# Mutations in a minibinder against a Lysobacter phage head closure protein

The target is a phage head closure protein from Lysobacter, or possibly one domain of it.

Target sequence: MSTLAPRLRHAITFEEQIEVRDSEGVVSVSWAPVYLDSETPLIDVPAEVLTGPGREFLQSGQMQSDVAARITCRWFPGGINSSWRILWDGRIFNIKGVPDTDSTGRREWRIKATAGINDGQ

Starting binder sequence: RNLFDDLRVLPYSEDDFIEILKEDYGAKDIKLENDYFSFTYIDDDSGEEVTARLYFKRLKNGLLKIKDYESLN

Co-folded model of the target and the binder:
């Protein structure tokens, strides 16, 4: 059984989009930390972050993988929504697909992450 | 800073924390008190048994969130 504690040397933050309505009734979208419950924002969650070295194989005639990082953190109830984004070390990552769990389904989340989009994308 | 710092962010049930302590930290003799877990583990550097406490608060939903750590040695 692989221990997690020594691997969780980084801190990540999960954010979700929320709608904000101003005093004129105009609705905009902003990013805010995800809350597991009223007292638990998913800020600085301990994680392992493995960024790709850029020497991943190329398949002839096919698009390269867009995975920029593989991220592992402890499991938590409620799951991870693929529409969230992840902040780490000043970088933005989007979640690719539905995160996997370990074989028990309750120890770790295994997240494939793509590089986040700057404004204007 | 200490071995248990990664447990300060995410809340878990009593049973989930006991499983984490046992499986990930090798804790033994885990006892649940009113506001802390008491347990022993083997310090990898010294090889000596450490008696420790992990203090928690209970959230409104009944899960526990770790507040503090104390070595009794």

All structures and binding effects described here come from computation, not measurement.

## Glu23Ala

If Glu23Ala is made in the binder's second helix, predicted binding is comparable to that of the starting design. Glu23 only grazes target Met1 and Arg107, and alanine still grazes Arg107, so the glutamate appears to contribute little. The starting design remains the running best.

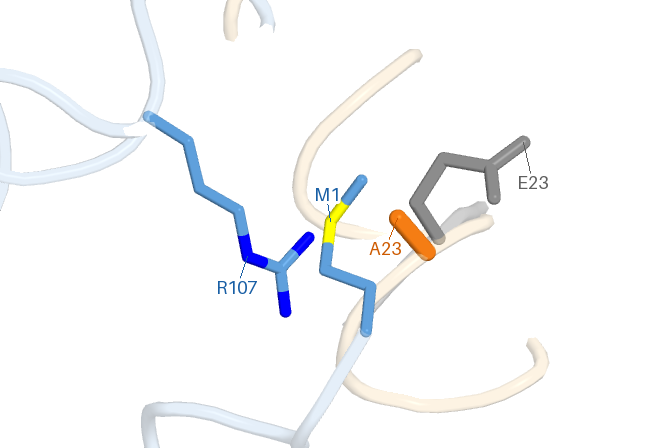
Glu23Ala, with the old side chain in gray, the new one in orange, and target Met1 and Arg107 in blue. Dashes in these pictures mark polar contacts in a single prediction; the description keeps to bonds found in a majority of the models.

## Leu10Ala

Predicted binding after Leu10Ala is reduced, and the mutation is dropped. Leu10, in the loop after the binder's first helix, rests against target Val45, Arg74 and Phe76, whereas alanine only brushes Leu36, Thr40 and Phe76. Binder Leu59 and Lys60 also lose their hold on target Glu39. New contacts, such as binder Tyr12 against target Trp75, apparently do not cover these losses.

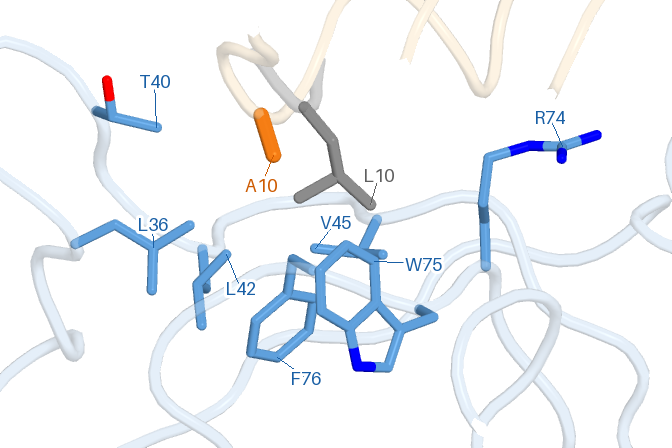
Leu10Ala, with target residues including Val45, Arg74 and Phe76.

## Leu59Ile

The Leu59Ile mutant is predicted to engage the target less strongly than the running best does. Leu59, on the binder's second strand, lies against target Glu39. Isoleucine makes no lasting contact, and the hydrogen bond from the backbone of binder Lys60 to Glu39 disappears. Branching closer to the backbone may fit this spot poorly, and leucine stays.

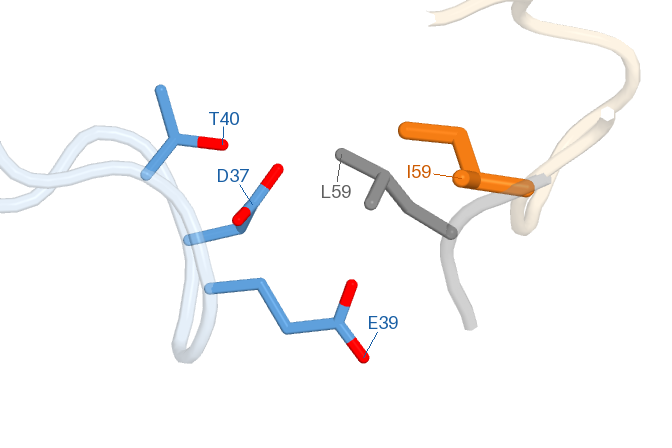
Leu59Ile, with target Asp37, Glu39 and Thr40.

## Glu23Asn

Carrying Glu23Asn, the binder forms a modelled interaction that about matches that of the running best. Like alanine, asparagine keeps only a glancing contact with target Arg107, again suggesting that the charge here is dispensable. Binder Asp6 loses its packing against target Ala5 at no evident cost. The mutation is not kept.

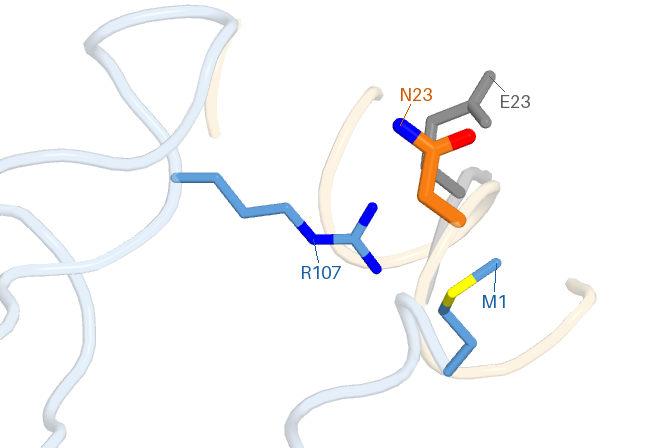
Glu23Asn, with target Met1 and Arg107.

## Glu19Asp

If Glu19Asp is made in the second helix, binding is expected to be comparable. Neither acid makes a stable target contact in this pose. A salt bridge appears between binder Glu23 and target Arg107 without clear benefit, so the running best stands.

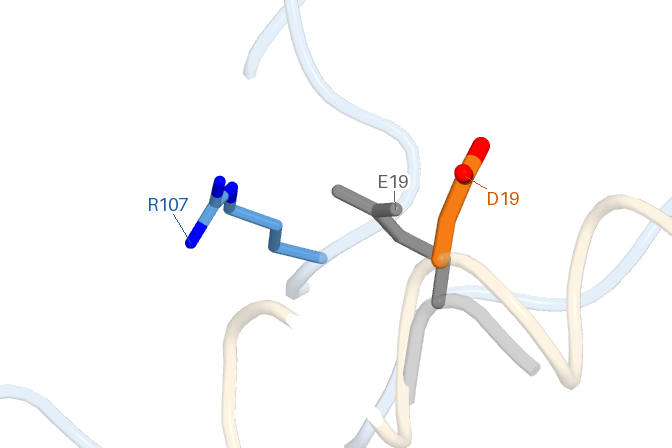
Glu19Asp, with target Arg107.

## Leu10Gln

Computed binding after Leu10Gln is sharply reduced, and the mutation is discarded. The mutant cannot be placed reliably on the target, so its contacts offer no explanation. One possibility is that a polar amide is costly to bury beside target Val45 and Phe76, where leucine sits.

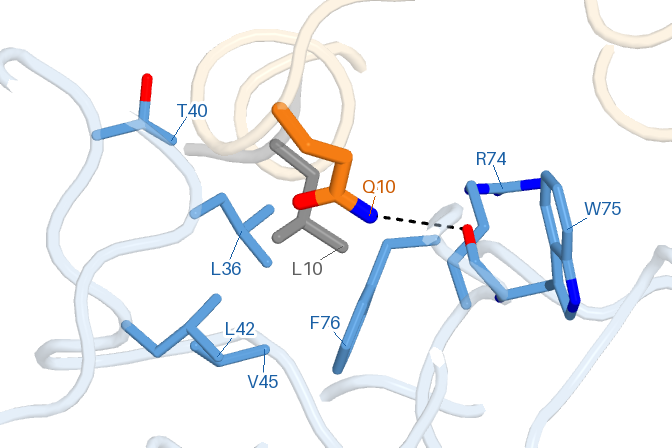
Leu10Gln, with target residues including Val45, Arg74 and Phe76.

## Leu10Gly

The Leu10Gly mutant is predicted to engage the target more strongly than the running best does. Glycine gives up leucine's packing and only skims target Pro77, but the binder shifts its pose. In the first helix, Asp5 now meets target Pro46, Asp6 packs against target Arg74, and Arg8 hydrogen-bonds to the backbone of target Pro41. Binder Asp6, Val9 and Pro11 lose contacts with target Ala5, Pro46 and Thr40, respectively.

Since alanine and glutamine both do worse than leucine, the gain plausibly comes from a reseating allowed by glycine's backbone freedom or lack of a side chain. This mutant becomes the running best.

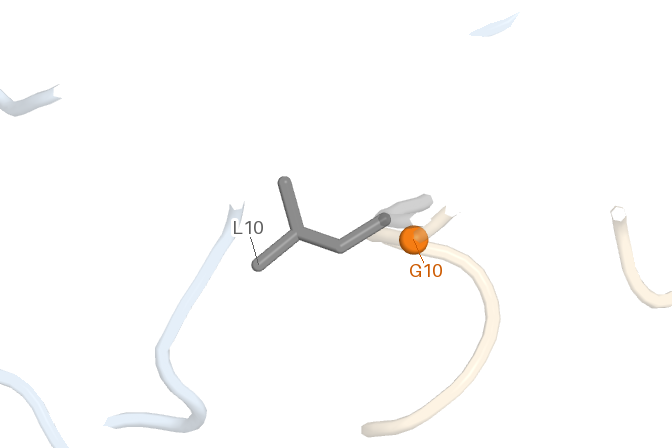
Leu10Gly, with the old binder laid onto the new pose and no target residue close enough to be drawn.

## Asp45Leu

Carrying Asp45Leu in a loop, the binder has a predicted interaction on a par with that of the running best. Asp45 just reaches target Arg9, and leucine finds no steady partner. The position seems peripheral, and the mutation is not carried forward.

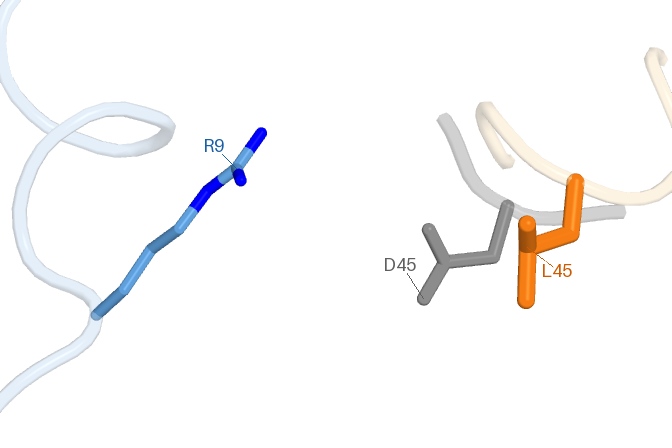
Asp45Leu, with target Arg9.

## Arg1Lys

If Arg1Lys is made at the binder's N-terminus, predicted binding is comparable. Arginine donates a hydrogen bond to the backbone of target Leu8, while lysine holds no lasting contact. A bond from a chain end may be too mobile to be worth much. Arg1 stays.

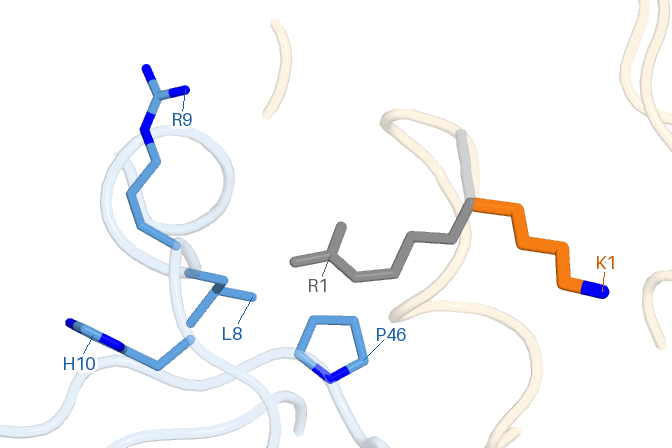
Arg1Lys, with target Leu8, Arg9, His10 and Pro46.

## Asp6Tyr

Modelled binding after Asp6Tyr is greatly reduced. From the first helix, Asp6 lies against target Leu8, Pro46 and Arg74 and forms a salt bridge with that arginine. Tyrosine contacts only target Ala5 and Leu8, while binder Asp5 and Val9 lose their packing against target Pro46 and Arg74. Both the missing charge and the added bulk probably hurt, and aspartate is retained.

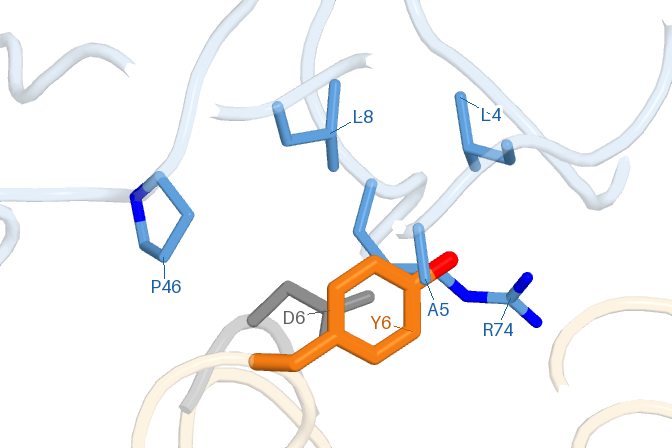
Asp6Tyr, with target Leu4, Ala5, Leu8, Pro46 and Arg74.

## Asp16Tyr

The Asp16Tyr mutant is expected to engage the target less strongly than the running best does, and is set aside. In the second helix, it trades a salt bridge with target Arg106 for packing against Trp75 and Arg106 and a hydrogen bond to the Arg106 backbone. Elsewhere, binder Arg8 loses its bonds to the backbone of target Pro41 and Ile43, and binder Asp5 leaves target Pro46. The ring's local gains seem to come at the first helix's expense.

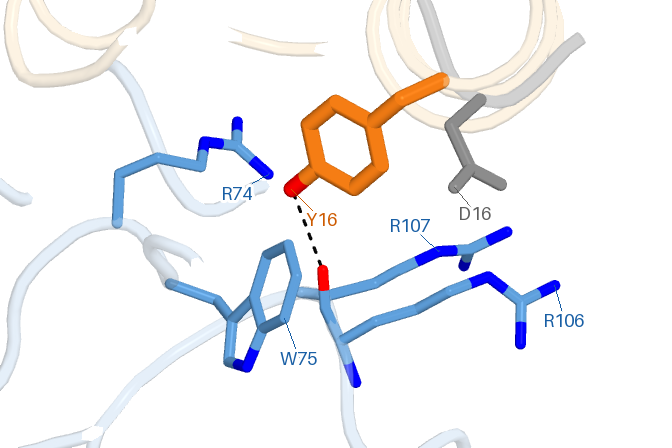
Asp16Tyr, with target Arg74, Trp75, Arg106 and Arg107.

## Tyr12Arg

Carrying Tyr12Arg, the binder forms a far weaker predicted interaction than the running best does. Tyr12, in the loop between the helices, lies against target Arg74 and Trp75 and hydrogen-bonds to the Trp75 backbone. Arginine keeps that bond but loses the Trp75 packing and puts a positive charge beside Arg74, where repulsion is likely. Binder Arg8 also loses bonds to the backbone of target Pro41 and Asp44. Tyrosine stays.

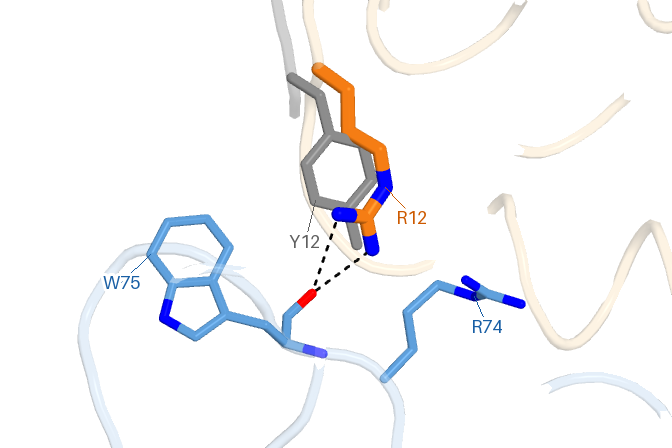
Tyr12Arg, with target Arg74 and Trp75.

## Asp24Ala

If Asp24Ala is made, binding is expected to be much poorer. Asp24, in the second helix, forms salt bridges with target Arg74 and Arg107, which alanine cannot do. The mutant has no dependable pose, so the importance of that charge pairing is an inference. The running best is unchanged.

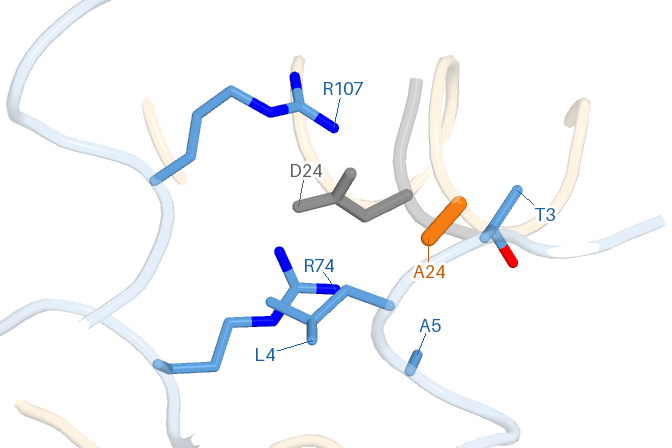
Asp24Ala, with target residues including Arg74 and Arg107.

## Val9Leu

Predicted binding after Val9Leu is improved. At the end of the first helix, valine contacts target Leu42, Val45, Arg74 and Phe76, whereas leucine settles against Leu36, Val45 and Phe76. The longer side chain probably fits this hydrophobic patch better, even though binder Leu7 loses contact with target Arg74. The running best is now Val9Leu+Leu10Gly.

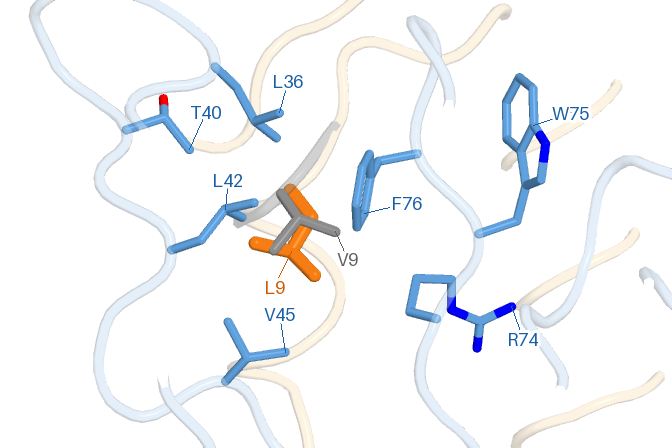
Val9Leu, with target residues including Leu36, Leu42, Val45 and Phe76.

## Asp24Glu

The Asp24Glu mutant is predicted to engage the target more strongly than the running best does. Glutamate keeps the salt bridge to target Arg74 but gives up the one to Arg107, along with packing against Leu4 and Arg74. Its side chain now hydrogen-bonds to the backbone of target Ala5, replacing a bond between the two backbones.

Elsewhere, binder Pro11 gains contact with target Pro77, and binder Arg1 no longer sits near the like-charged target Arg9, although binder Leu3 and Arg8 lose contacts with target Ala5 and Asp44. The longer acid may let the binder sit more comfortably, but the contacts single out no cause. The mutation joins the running best.

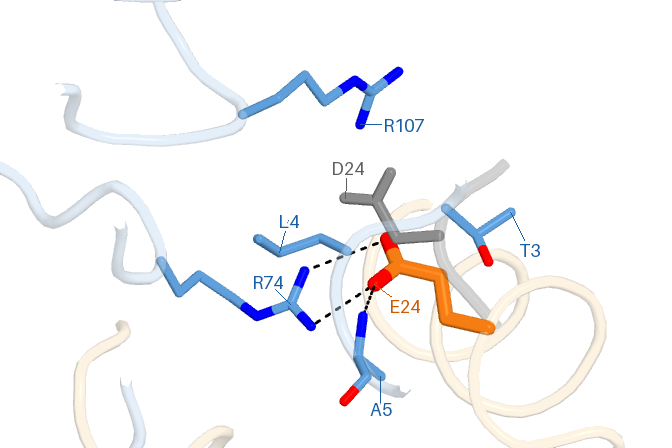
Asp24Glu, with target Thr3, Leu4, Ala5, Arg74 and Arg107.

## Lys65Tyr

Carrying Lys65Tyr, the binder has a far weaker computed interaction than the running best. Lys65, on the third strand, forms a salt bridge with target Asp37 and a hydrogen bond to Thr40. The mutant's placement is uncertain, but losing a positive charge beside this acidic loop is a plausible cause. Lysine is retained.

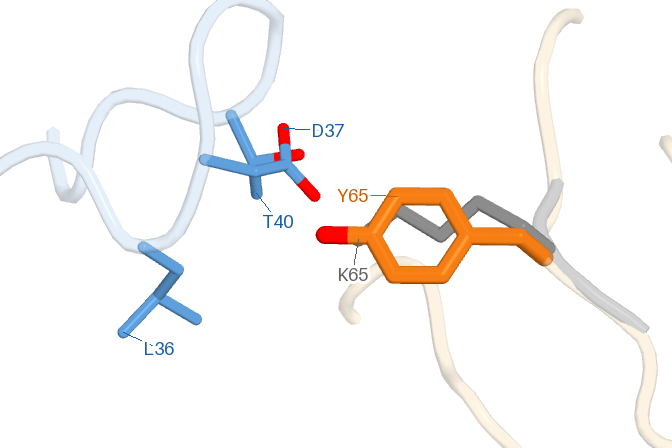
Lys65Tyr laid onto the earlier design's pose, with target Leu36, Asp37 and Thr40.

## Lys67Ile

If Lys67Ile is made on the same strand, predicted binding is poorer. Lysine pairs with target Glu39, while isoleucine makes no persistent contact. The lost salt bridge is the simplest explanation, and the mutation is dropped.

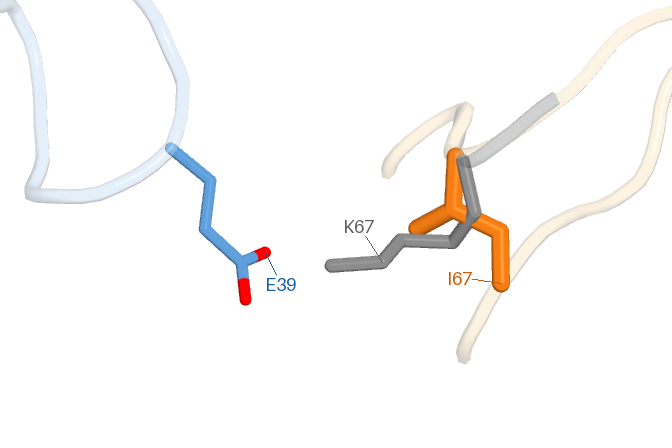
Lys67Ile, with target Glu39.

## Arg8Ile

Modelled binding after Arg8Ile is severely reduced. Arg8 reaches from the first helix to hydrogen-bond with the backbone of target Pro41 and Ile43. Isoleucine, shorter and without side-chain donors, merely brushes target Thr40. Those bonds probably anchor the helix, and arginine stays.

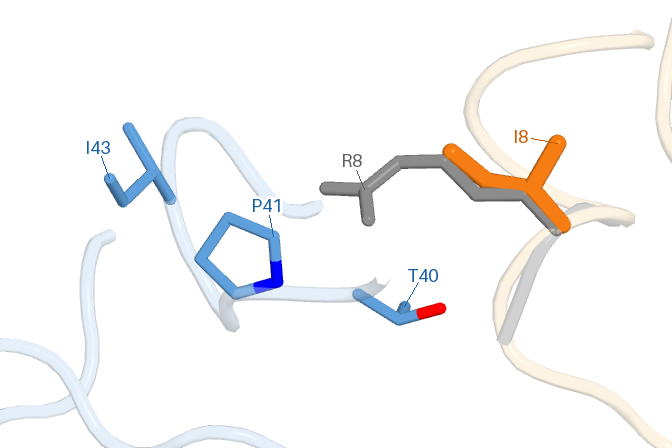
Arg8Ile, with target Thr40, Pro41 and Ile43.

## Pro11Val

The Pro11Val mutant is predicted to engage the target far less strongly than the running best does, and is not kept. Both residues lie against target Pro77, so the local contact does not explain the drop. Farther away, binder Ile20 loses its packing against target Arg74, and binder Lys65 its salt bridge to target Asp37. Proline may hold the loop between the helices in a shape that positions those residues.

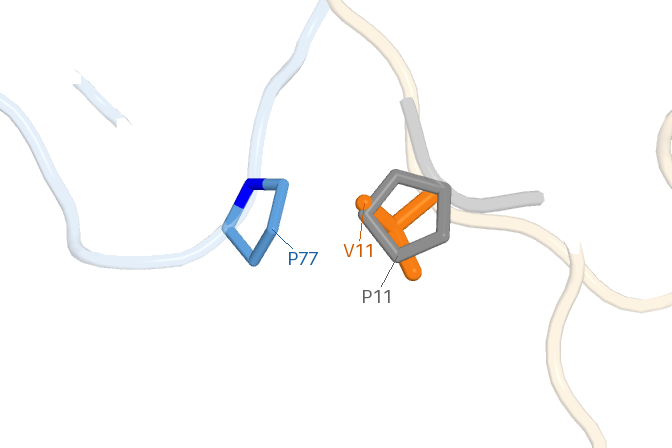
Pro11Val, with target Pro77.

## Val9Leu+Leu10Gly+Asp24Glu

The best design overall is Val9Leu+Leu10Gly+Asp24Glu. Its predicted binding is far better than that of the starting design, and its interface is modelled with confidence.

Final binder sequence: RNLFDDLRLGPYSEDDFIEILKEEYGAKDIKLENDYFSFTYIDDDSGEEVTARLYFKRLKNGLLKIKDYESLN

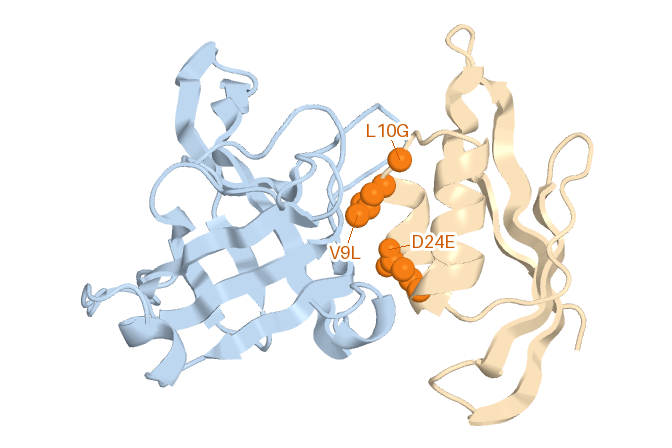
The whole final complex, with the target in pale blue, the binder in pale orange and the side chains that differ from the start as orange spheres.

## What the target wants from a binder

The predictions favor acids at binder positions 6 and 24, both paired with target Arg74, and prefer glutamate to aspartate at 24. Binder Leu7, Tyr12 and Ile20 pack around the same arginine, and Tyr12 also holds target Trp75. At binder position 9, leucine suits the Val45 and Phe76 patch of the target better than valine does, at least with glycine at 10. Glycine and proline are the favored residues at binder positions 10 and 11, probably for the loop shape they allow.

Along the target segment from Asp37 to Ile43, the predictions favor basic binder residues: Arg8 to bond with the backbone, and Lys65 and Lys67 to pair with the acids. Binder positions 1, 19, 23 and 45 tolerate the mutations tried, although Glu19 pairs with target Arg107 in the final design and may be less free there.

The predictions disfavor a positive charge at binder position 12, tyrosine in place of the acids at 6 and 16, alanine at 24, alanine or glutamine at 10, and valine at 11. They also argue against trading the basic side chains at 8, 65 and 67 for hydrophobic or aromatic ones.